Our target is the viral anti-CBASS protein Acb1, in this sequence: MAGKGFACLTLDIEQAKEIHKIFKIAGIECLTPTKFHVTVMQDESNPDIDILVNDATYTATITGVERLGKPGGEWEAIVLLLKSPEIENRHKELKNAGFNHKFPDYTCHMSIVYKPKDTDLDLIELVFKLGVLPEELTFGNEYMETST

We start from this 93-residue minibinder: SADAADPAELKAIKAAFRALLGKMSPPEAIEVFQKLLSALRKKIKDVDKMMKKTDSDQDKKDMKDILKYLLKLYKLALEVLLEFLDKEEEEDQ

Backbone model:
Amino acid sequence: MAGKGFACLTLDIEQAKEIHKIFKIAGIECLTPTKFHVTVMQDESNPDIDILVNDATYTATITGVERLGKPGGEWEAIVLLLKSPEIENRHKELKNAGFNHKFPDYTCHMSIVYKPKDTDLDLIELVFKLGVLPEELTFGNEYMETST
Amino acid sequence: SADAADPAELKAIKAAFRALLGKMSPPEAIEVFQKLLSALRKKIKDVDKMMKKTDSDQDKKDMKDILKYLLKLYKLALEVLLEFLDKEEEEDQ
């Protein structure tokens, strides 16, 4: 089965370990540090996205917490919403190159937990509002993913 | 409630948390402090609910001060546990 055409950025491993530890202590069964990422482009019409990846780094700030997906659904997630002009520019570059993002709008976000417990949203919101998460996140190691 | 954010009180609580942690293994520390964090979270939610139900401006101000104090305690407990666990990882070489 051909992949789904994902272009992604990986969270800095030291920040990923820090975020993972914070949420684990708070009682969240979150993703392992190496799985924290941001999708820059998801183009299912180009399952073999062939972009010139680079070693650039991008910065983002956390702007909120949101539930994505239908409650109880297979890919229900709680995410950190992000703001990053640099990542948004990369997304626009791919759109201008002819790739078609699956969704009409691009919302930069990073999943923290899939199939969350009923209390996870409020708890992740609390941790964010306490200001204990890194103020600025660094993403890099751009890669292409053909399936998830 | 002018003392809800007393820096001297928070420093004393921080020292007490550190002293307690010094008597624990990492698994014990996680278990004990997760229960503390859970209890604080419940109190934070309860105060937030009571604040939304009251019509008194003074009662809302008092509850807001209590809420601020509880949030600082939650943050303090979390940070002290993280500090402890980080030190244990470095010393485990």
């Amino acid at each position: 089965m051909a992949g789904k055409g994902f272009a992604c950025l990986t969270l800095d491993i030291e920040q990923a370990k820090e975020i993972h530890k914070i949420f684990k202590i708070a009682g969240i069964e979150c993703l392992t540090p190496t799985k924290f990422h941001v999708t820059v482009m998801q183009d299912e019409s180009n399952p073999d996205i062939d972009i010139l990846v680079n070693d650039a780094t991008y910065t983002a700030t956390i702007t909120g917490v949101e539930r994505l997906g239908k409650p109880g659904g297979e890919w229900e997630a709680i995410v950190l919403l992000l703001k990053s002009p640099e990542i948004e520019n990369r997304h626009k570059e791919l759109k201008n190159a002819g790739f078609n993002h699956k969704f009409p709008d691009y919302t930069c976000h990073m999943s923290i937990v899939y199939k969350p417990k009923d209390t996870d949203l409020d708890l992740i919101e609390l941790v964010f509002k306490l200001g204990v998460l890194p103020e600025e996140l660094t993403f890099g190691n751009e890669y292409m993913e053909t399936s998830t | 409630s002018a003392d809800a954010a007393d820096p001297a009180e928070l420093k004393a609580i921080k020292a007490a948390f550190r002293a307690l942690l010094g008597k624990m293994s990492p698994p014990e520390a996680i278990e004990v402090f997760q229960k503390l964090l859970s209890a604080l979270r419940k109190k934070i939610k309860d105060v937030d609910k009571m604040m939304k139900k009251t019509d008194s401006d003074q009662d809302k101000k008092d509850m807001k001060d209590i809420l601020k104090y509880l949030l600082k305690l939650y943050k303090l407990a979390l940070e002290v546990l993280l500090e402890f666990l980080d030190k244990e990882e470095e010393e485990d070489q």

The site on Acb1 has one helical stretch carrying K21, I22, K24, I25 and A26, another carrying T119, D122, L123, L126 and L130, and the loop residues G27 and V132. The binder meets this largely hydrophobic patch with its second and third helices.

Nothing here rests on a binding measurement: every structure and outcome is a prediction. Each trial modifies the best design so far, the incumbent, and is compared with it. Substitutions are always in the binder.

## Trial 1

We begin with K to D at position 45 and Y to L at position 74. K45 only grazes the target's D122, while Y74 lies against its L126 and L130.

The variant is a poorer predicted binder, so we keep the starting design. No reliable complex emerges. Aspartate may repel D122, or leucine may cover less hydrophobic surface than the ring does.

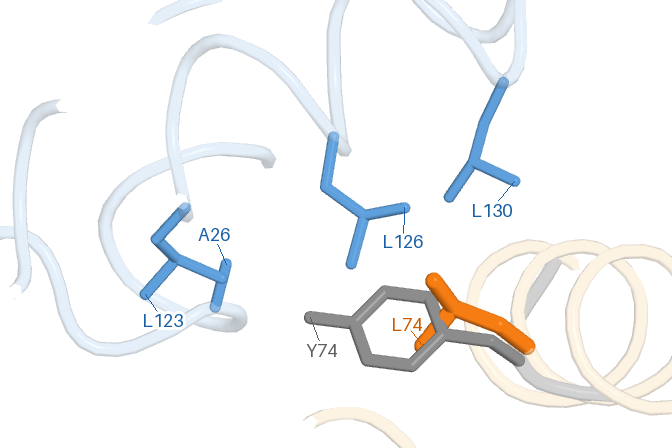
Y to L at position 74, overlaid on the earlier design's pose near A26, L123, L126 and L130, with the old side chain gray, the new one orange and target residues blue. Only one of the repeated predictions is pictured each time, with dashes for its possible hydrogen bonds; a bond that most other predictions lack is treated as absent in the text.

## Trial 2

Next come Q to V at position 34, K to I at 45 and E to D at 89. Q34 hydrogen-bonds to the target backbone at K24 and I25, K45 brushes D122, and E89 forms a salt bridge with K21.

This combination underperforms in silico and is dropped. Its placement is uncertain, but valine's side chain cannot hydrogen-bond, and the shorter aspartate may struggle to reach K21.

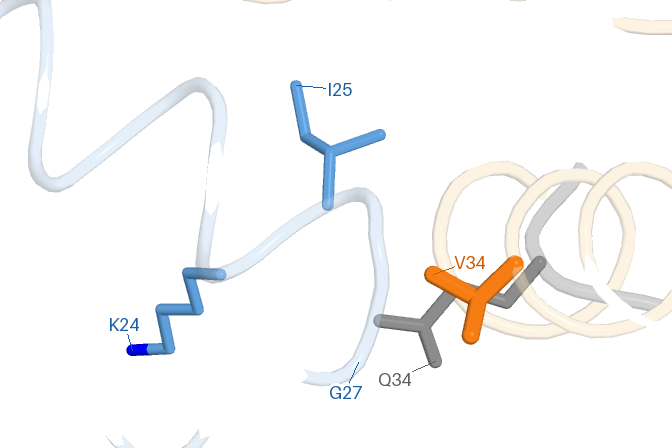
Q to V at position 34, beside the target's K24, I25 and G27.

## Trial 3

Now take K to Q at position 35 and E to D at 83. Neither original residue has a lasting contact with the target.

The prediction is essentially level, and the incumbent stays. That fits two positions away from the interface, although the variant's binding geometry is too uncertain to confirm it.

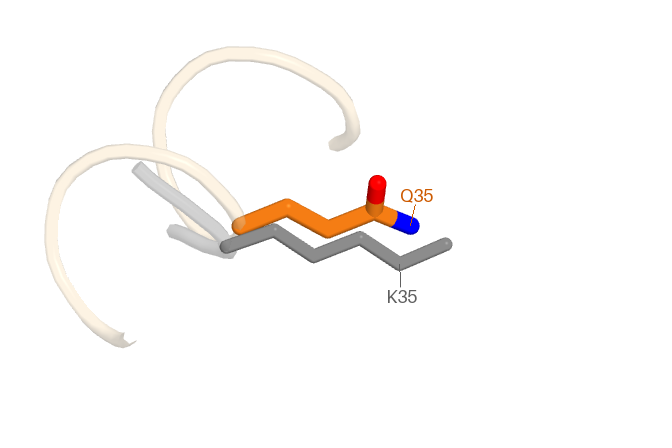
K to Q at position 35, with no target residue close enough to draw.

## Trial 4

Here we have R to Y at position 41 and L to R at 71. R41 lies along the target's D122, L123 and L126 and hydrogen-bonds to the D122 backbone. L71 just skims L126 and L130.

The pair comes out far ahead in the prediction and becomes the incumbent. Y41 touches the same residues, but its hydrogen bond goes to the L123 backbone, and R71 rests against L126. A ring plausibly suits these leucines better than a charged group, while arginine's long stem can cover L126 with its tip in water. We cannot divide the credit.

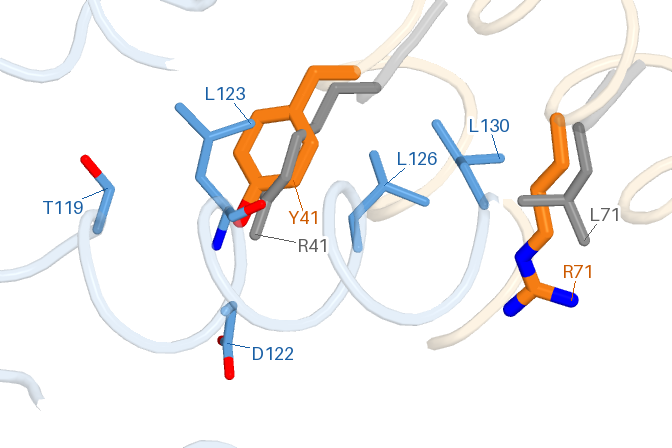
R to Y at position 41 and L to R at 71, facing the target's D122, L123, L126 and L130.

## Trial 5

The substitutions are S to N at position 1 and I to L at 30. Neither S1, in a loop, nor I30, on the second helix, steadily touches the target.

We get a better predicted binder, and both substitutions carry forward. N1 stays clear, but L30 now reaches the target's I25. The binder's L78 also picks up I22, while its K45 loses a salt bridge to D122. Fuller hydrophobic coverage is the likely benefit, though L30 is not tested alone.

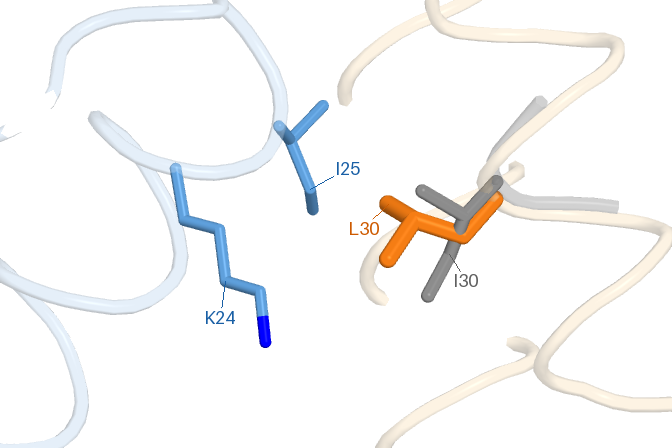
I to L at position 30, next to the target's K24 and I25.

## Trial 6

On the third helix, we try K to R at position 75, L to H at 81 and L to F at 82. K75 touches the target's L130 and V132 and hydrogen-bonds to the L130 backbone. Both leucines meet I25, and L82 also meets K21 and I22.

The result is expected to be a much weaker binder, and we discard it. With no dependable structure, I can only suggest that polar histidine suits I25 poorly, or that the larger side chains crowd the interface.

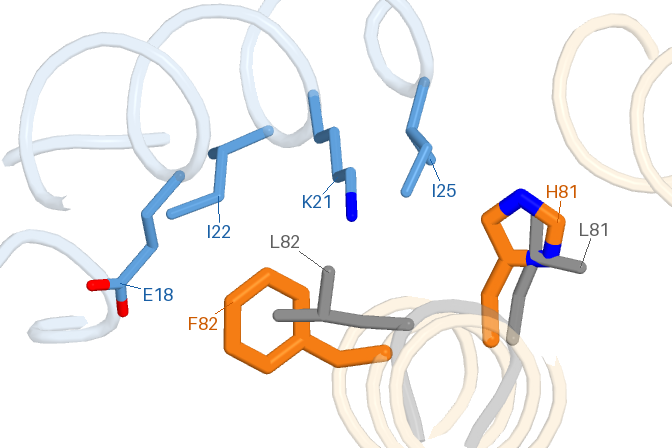
L to H at position 81 and L to F at 82, near the target's K21, I22 and I25.

## Trial 7

Consider I to L at position 44 and D to A at 86. I44 hardly reaches the target's L126, and D86 makes a salt bridge with K21.

This design comes out behind in the prediction, leaving the incumbent in place. L44 does settle against L126, but A86 lets go of K21. Elsewhere, the binder's Y41 loses its backbone hydrogen bond, R71 leaves L126 and L78 leaves I25. The added contact apparently cannot repay these losses.

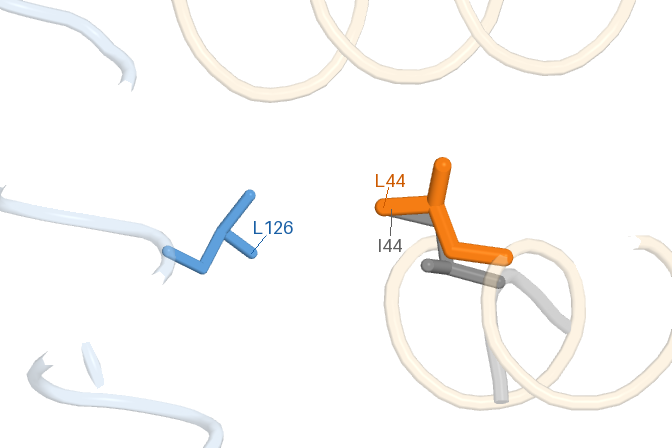
I to L at position 44, beside the target's L126.

## Trial 8

We turn to Y to W at position 41, R to W at 71 and L to V at 85. Y41 spans the target's D122, L123 and L126 and bonds to the L123 backbone. R71 contacts L126, and L85 contacts I25.

In silico the variant underperforms badly, and it is set aside. It finds no convincing position on the target. Two tryptophans may be too bulky around L126, and valine may fall short of I25.

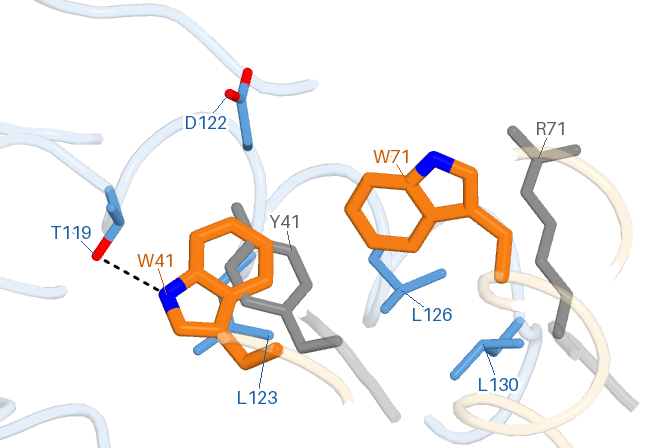
Y to W at position 41 and R to W at 71, near the target's D122, L123, L126 and L130.

## Trial 9

This trial pairs L to R at position 37 with L to F at 82. Both leucines touch the target's I25, with L82 extending to K21 and I22.

It is a far poorer predicted binder, so the incumbent holds. The complex is not reliably modelled. Burying a charge beside I25 would be costly, though phenylalanine may also contribute.

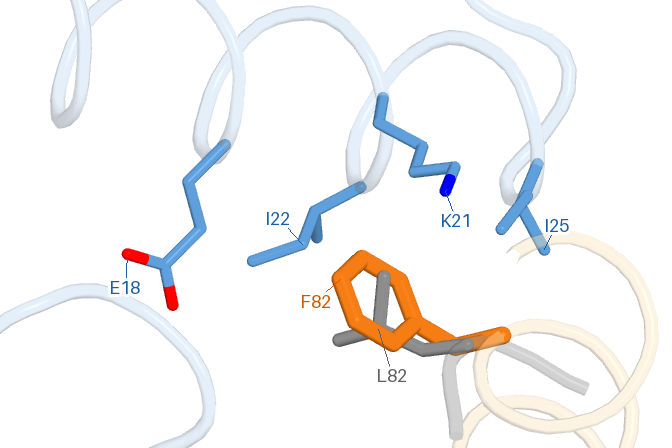
L to F at position 82, facing the target's E18, K21, I22 and I25.

## Trial 10

Now we make L to F at position 37, Y to F at 74 and L to Y at 82. The leucines share the target's I25, L82 also meets K21 and I22, and Y74 covers L126 and L130.

The design is expected to be a weaker binder and is not kept. All three rings retain the old partners, and F74 adds L123. However, the binder's Y41 trades its L123 backbone bond for one to D122 and loses L126, while L78 loses I25. Perhaps the extra bulk fits locally but displaces neighbouring contacts.

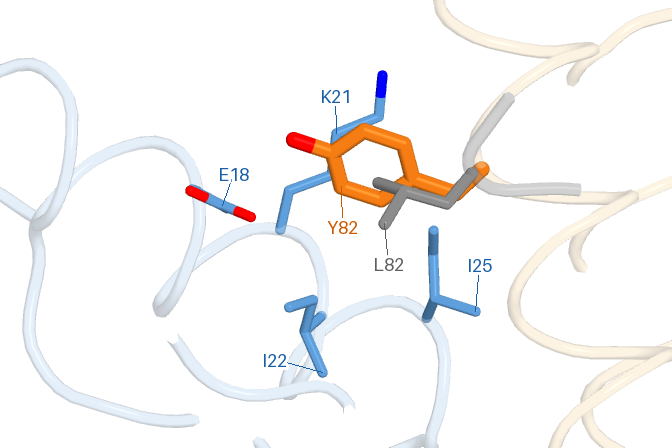
L to Y at position 82, facing the target's E18, K21, I22 and I25.

## Trial 11

Next are Y to W at position 41, K to I at 45 and K to A at 75. Y41 and K75 bond to the target backbone at L123 and L130, respectively, and lean on nearby side chains. K45 now only brushes T119.

The variant falls far behind in the prediction and is rejected. Its contacts cannot be trusted, but removing tyrosine's hydroxyl and lysine's amine could cost both backbone bonds.

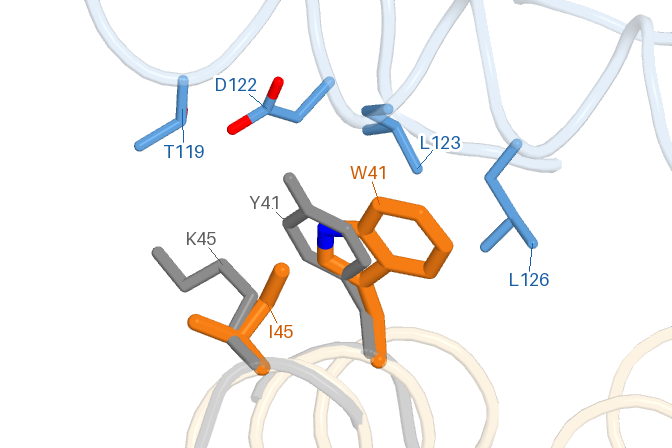
Y to W at position 41 and K to I at 45, overlaid on the earlier design's pose near the target's T119, D122, L123 and L126.

## Trial 12

Take L to R at position 37, K to R at 45 and R to K at 71. The old residues touch the target's I25, T119 (faintly) and L126, respectively.

Again we have a much poorer predicted binder, with no change of incumbent. No clear binding mode appears. Two substitutions preserve charge, so my suspicion falls on arginine beside I25, as in trial 9.

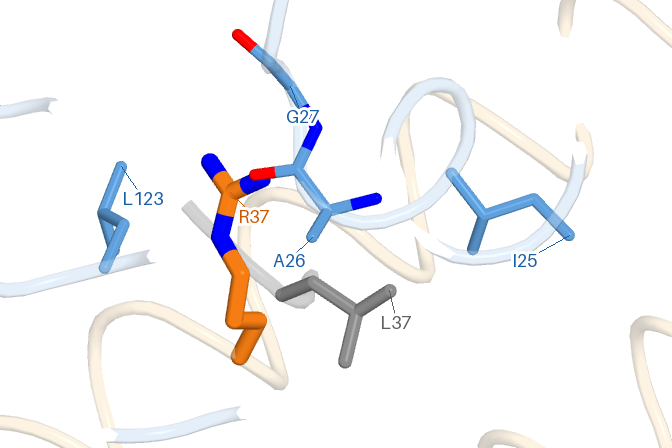
L to R at position 37, near the target's I25, A26, G27 and L123.

## Trial 13

Here it is L to G at position 37 and Y to M at 41. L37 sits against the target's I25, and Y41 against D122, L123 and L126, with its bond to the L123 backbone.

This pair underperforms heavily in silico and goes no further. The docking is unresolved. Glycine removes a side chain and may loosen the helix, while methionine offers neither ring nor hydroxyl.

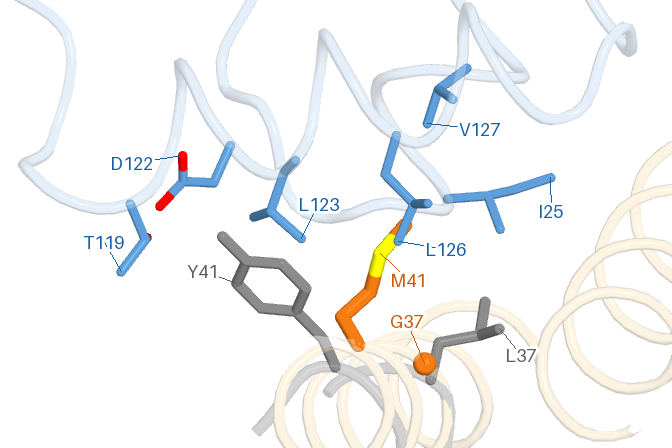
L to G at position 37 and Y to M at 41, near the target's I25, D122, L123 and L126.

## Trial 14

We combine L to G at position 37 with E to Y at 89. L37 contacts the target's I25, and E89 pairs with the charge of K21.

A far weaker binder is expected, and the incumbent remains. The model cannot place this variant securely. Glycine probably leaves a gap, and tyrosine cannot supply the salt bridge.

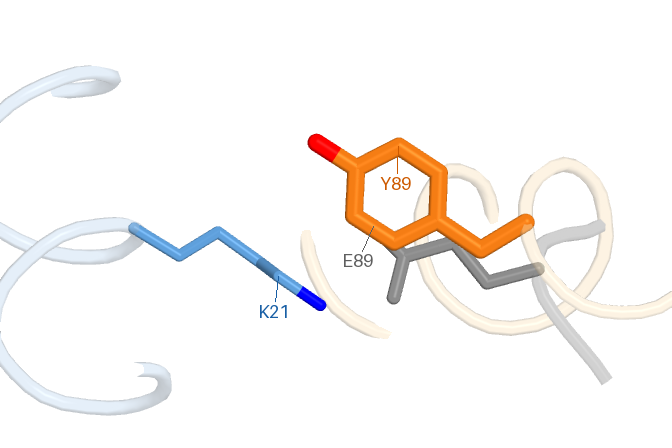
E to Y at position 89, beside the target's K21.

## Trial 15

Now come L to I at position 40, F to Y at 84 and D to T at 86. L40 and F84 have no persistent target contact, while D86 forms a salt bridge with the target's K21.

This variant outperforms the incumbent in silico and replaces it. I40 and Y84 remain off the target, and T86 hydrogen-bonds to K21. Given the alanine in trial 7, a polar partner here may matter more than a charge. The contacts alone do not explain the gain.

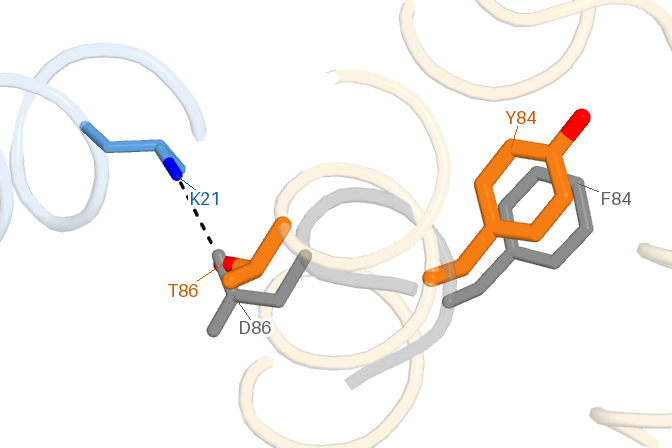
D to T at position 86 and F to Y at 84, with the target's K21.

## What this target wants

The best design combines trials 4, 5 and 15. It is a far better predicted binder than the start, with a confidently modelled interface, and its sequence is: NADAADPAELKAIKAAFRALLGKMSPPEALEVFQKLLSAIYKKIKDVDKMMKKTDSDQDKKDMKDILKYLRKLYKLALEVLLEYLTKEEEEDQ

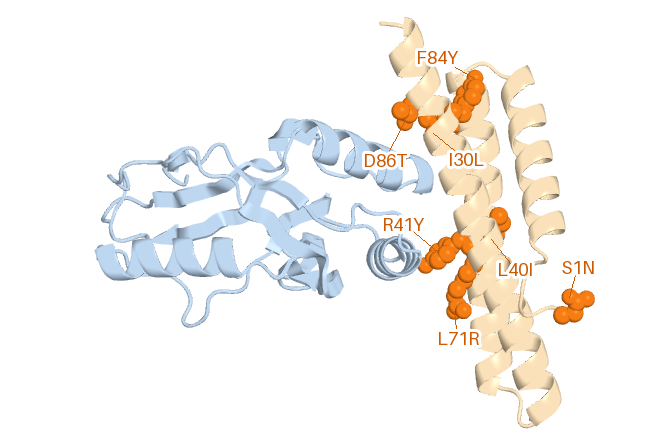
The final complex, with the target pale blue, the binder pale orange and side chains that differ from the start as orange spheres.

The predictions favor leucines around the target's I22 and I25, at binder positions 30, 37, 78, 81, 82 and 85. Across the site, they favor tyrosine at 41, against L123 and L126 and bonded to the L123 backbone, with R71 on L126 and Y74 over L126 and L130.

Polar residues complete the modelled interface. Q34 bonds to the target backbone at K24 and K75 at L130, E79 lies against V132, and T86 and E89 hold K21.

The predictions discourage arginine or glycine at 37, rings at 82, tryptophan or methionine at 41, and removing K21's polar partners. Every substitution was tried in company, so treat these as likely preferences.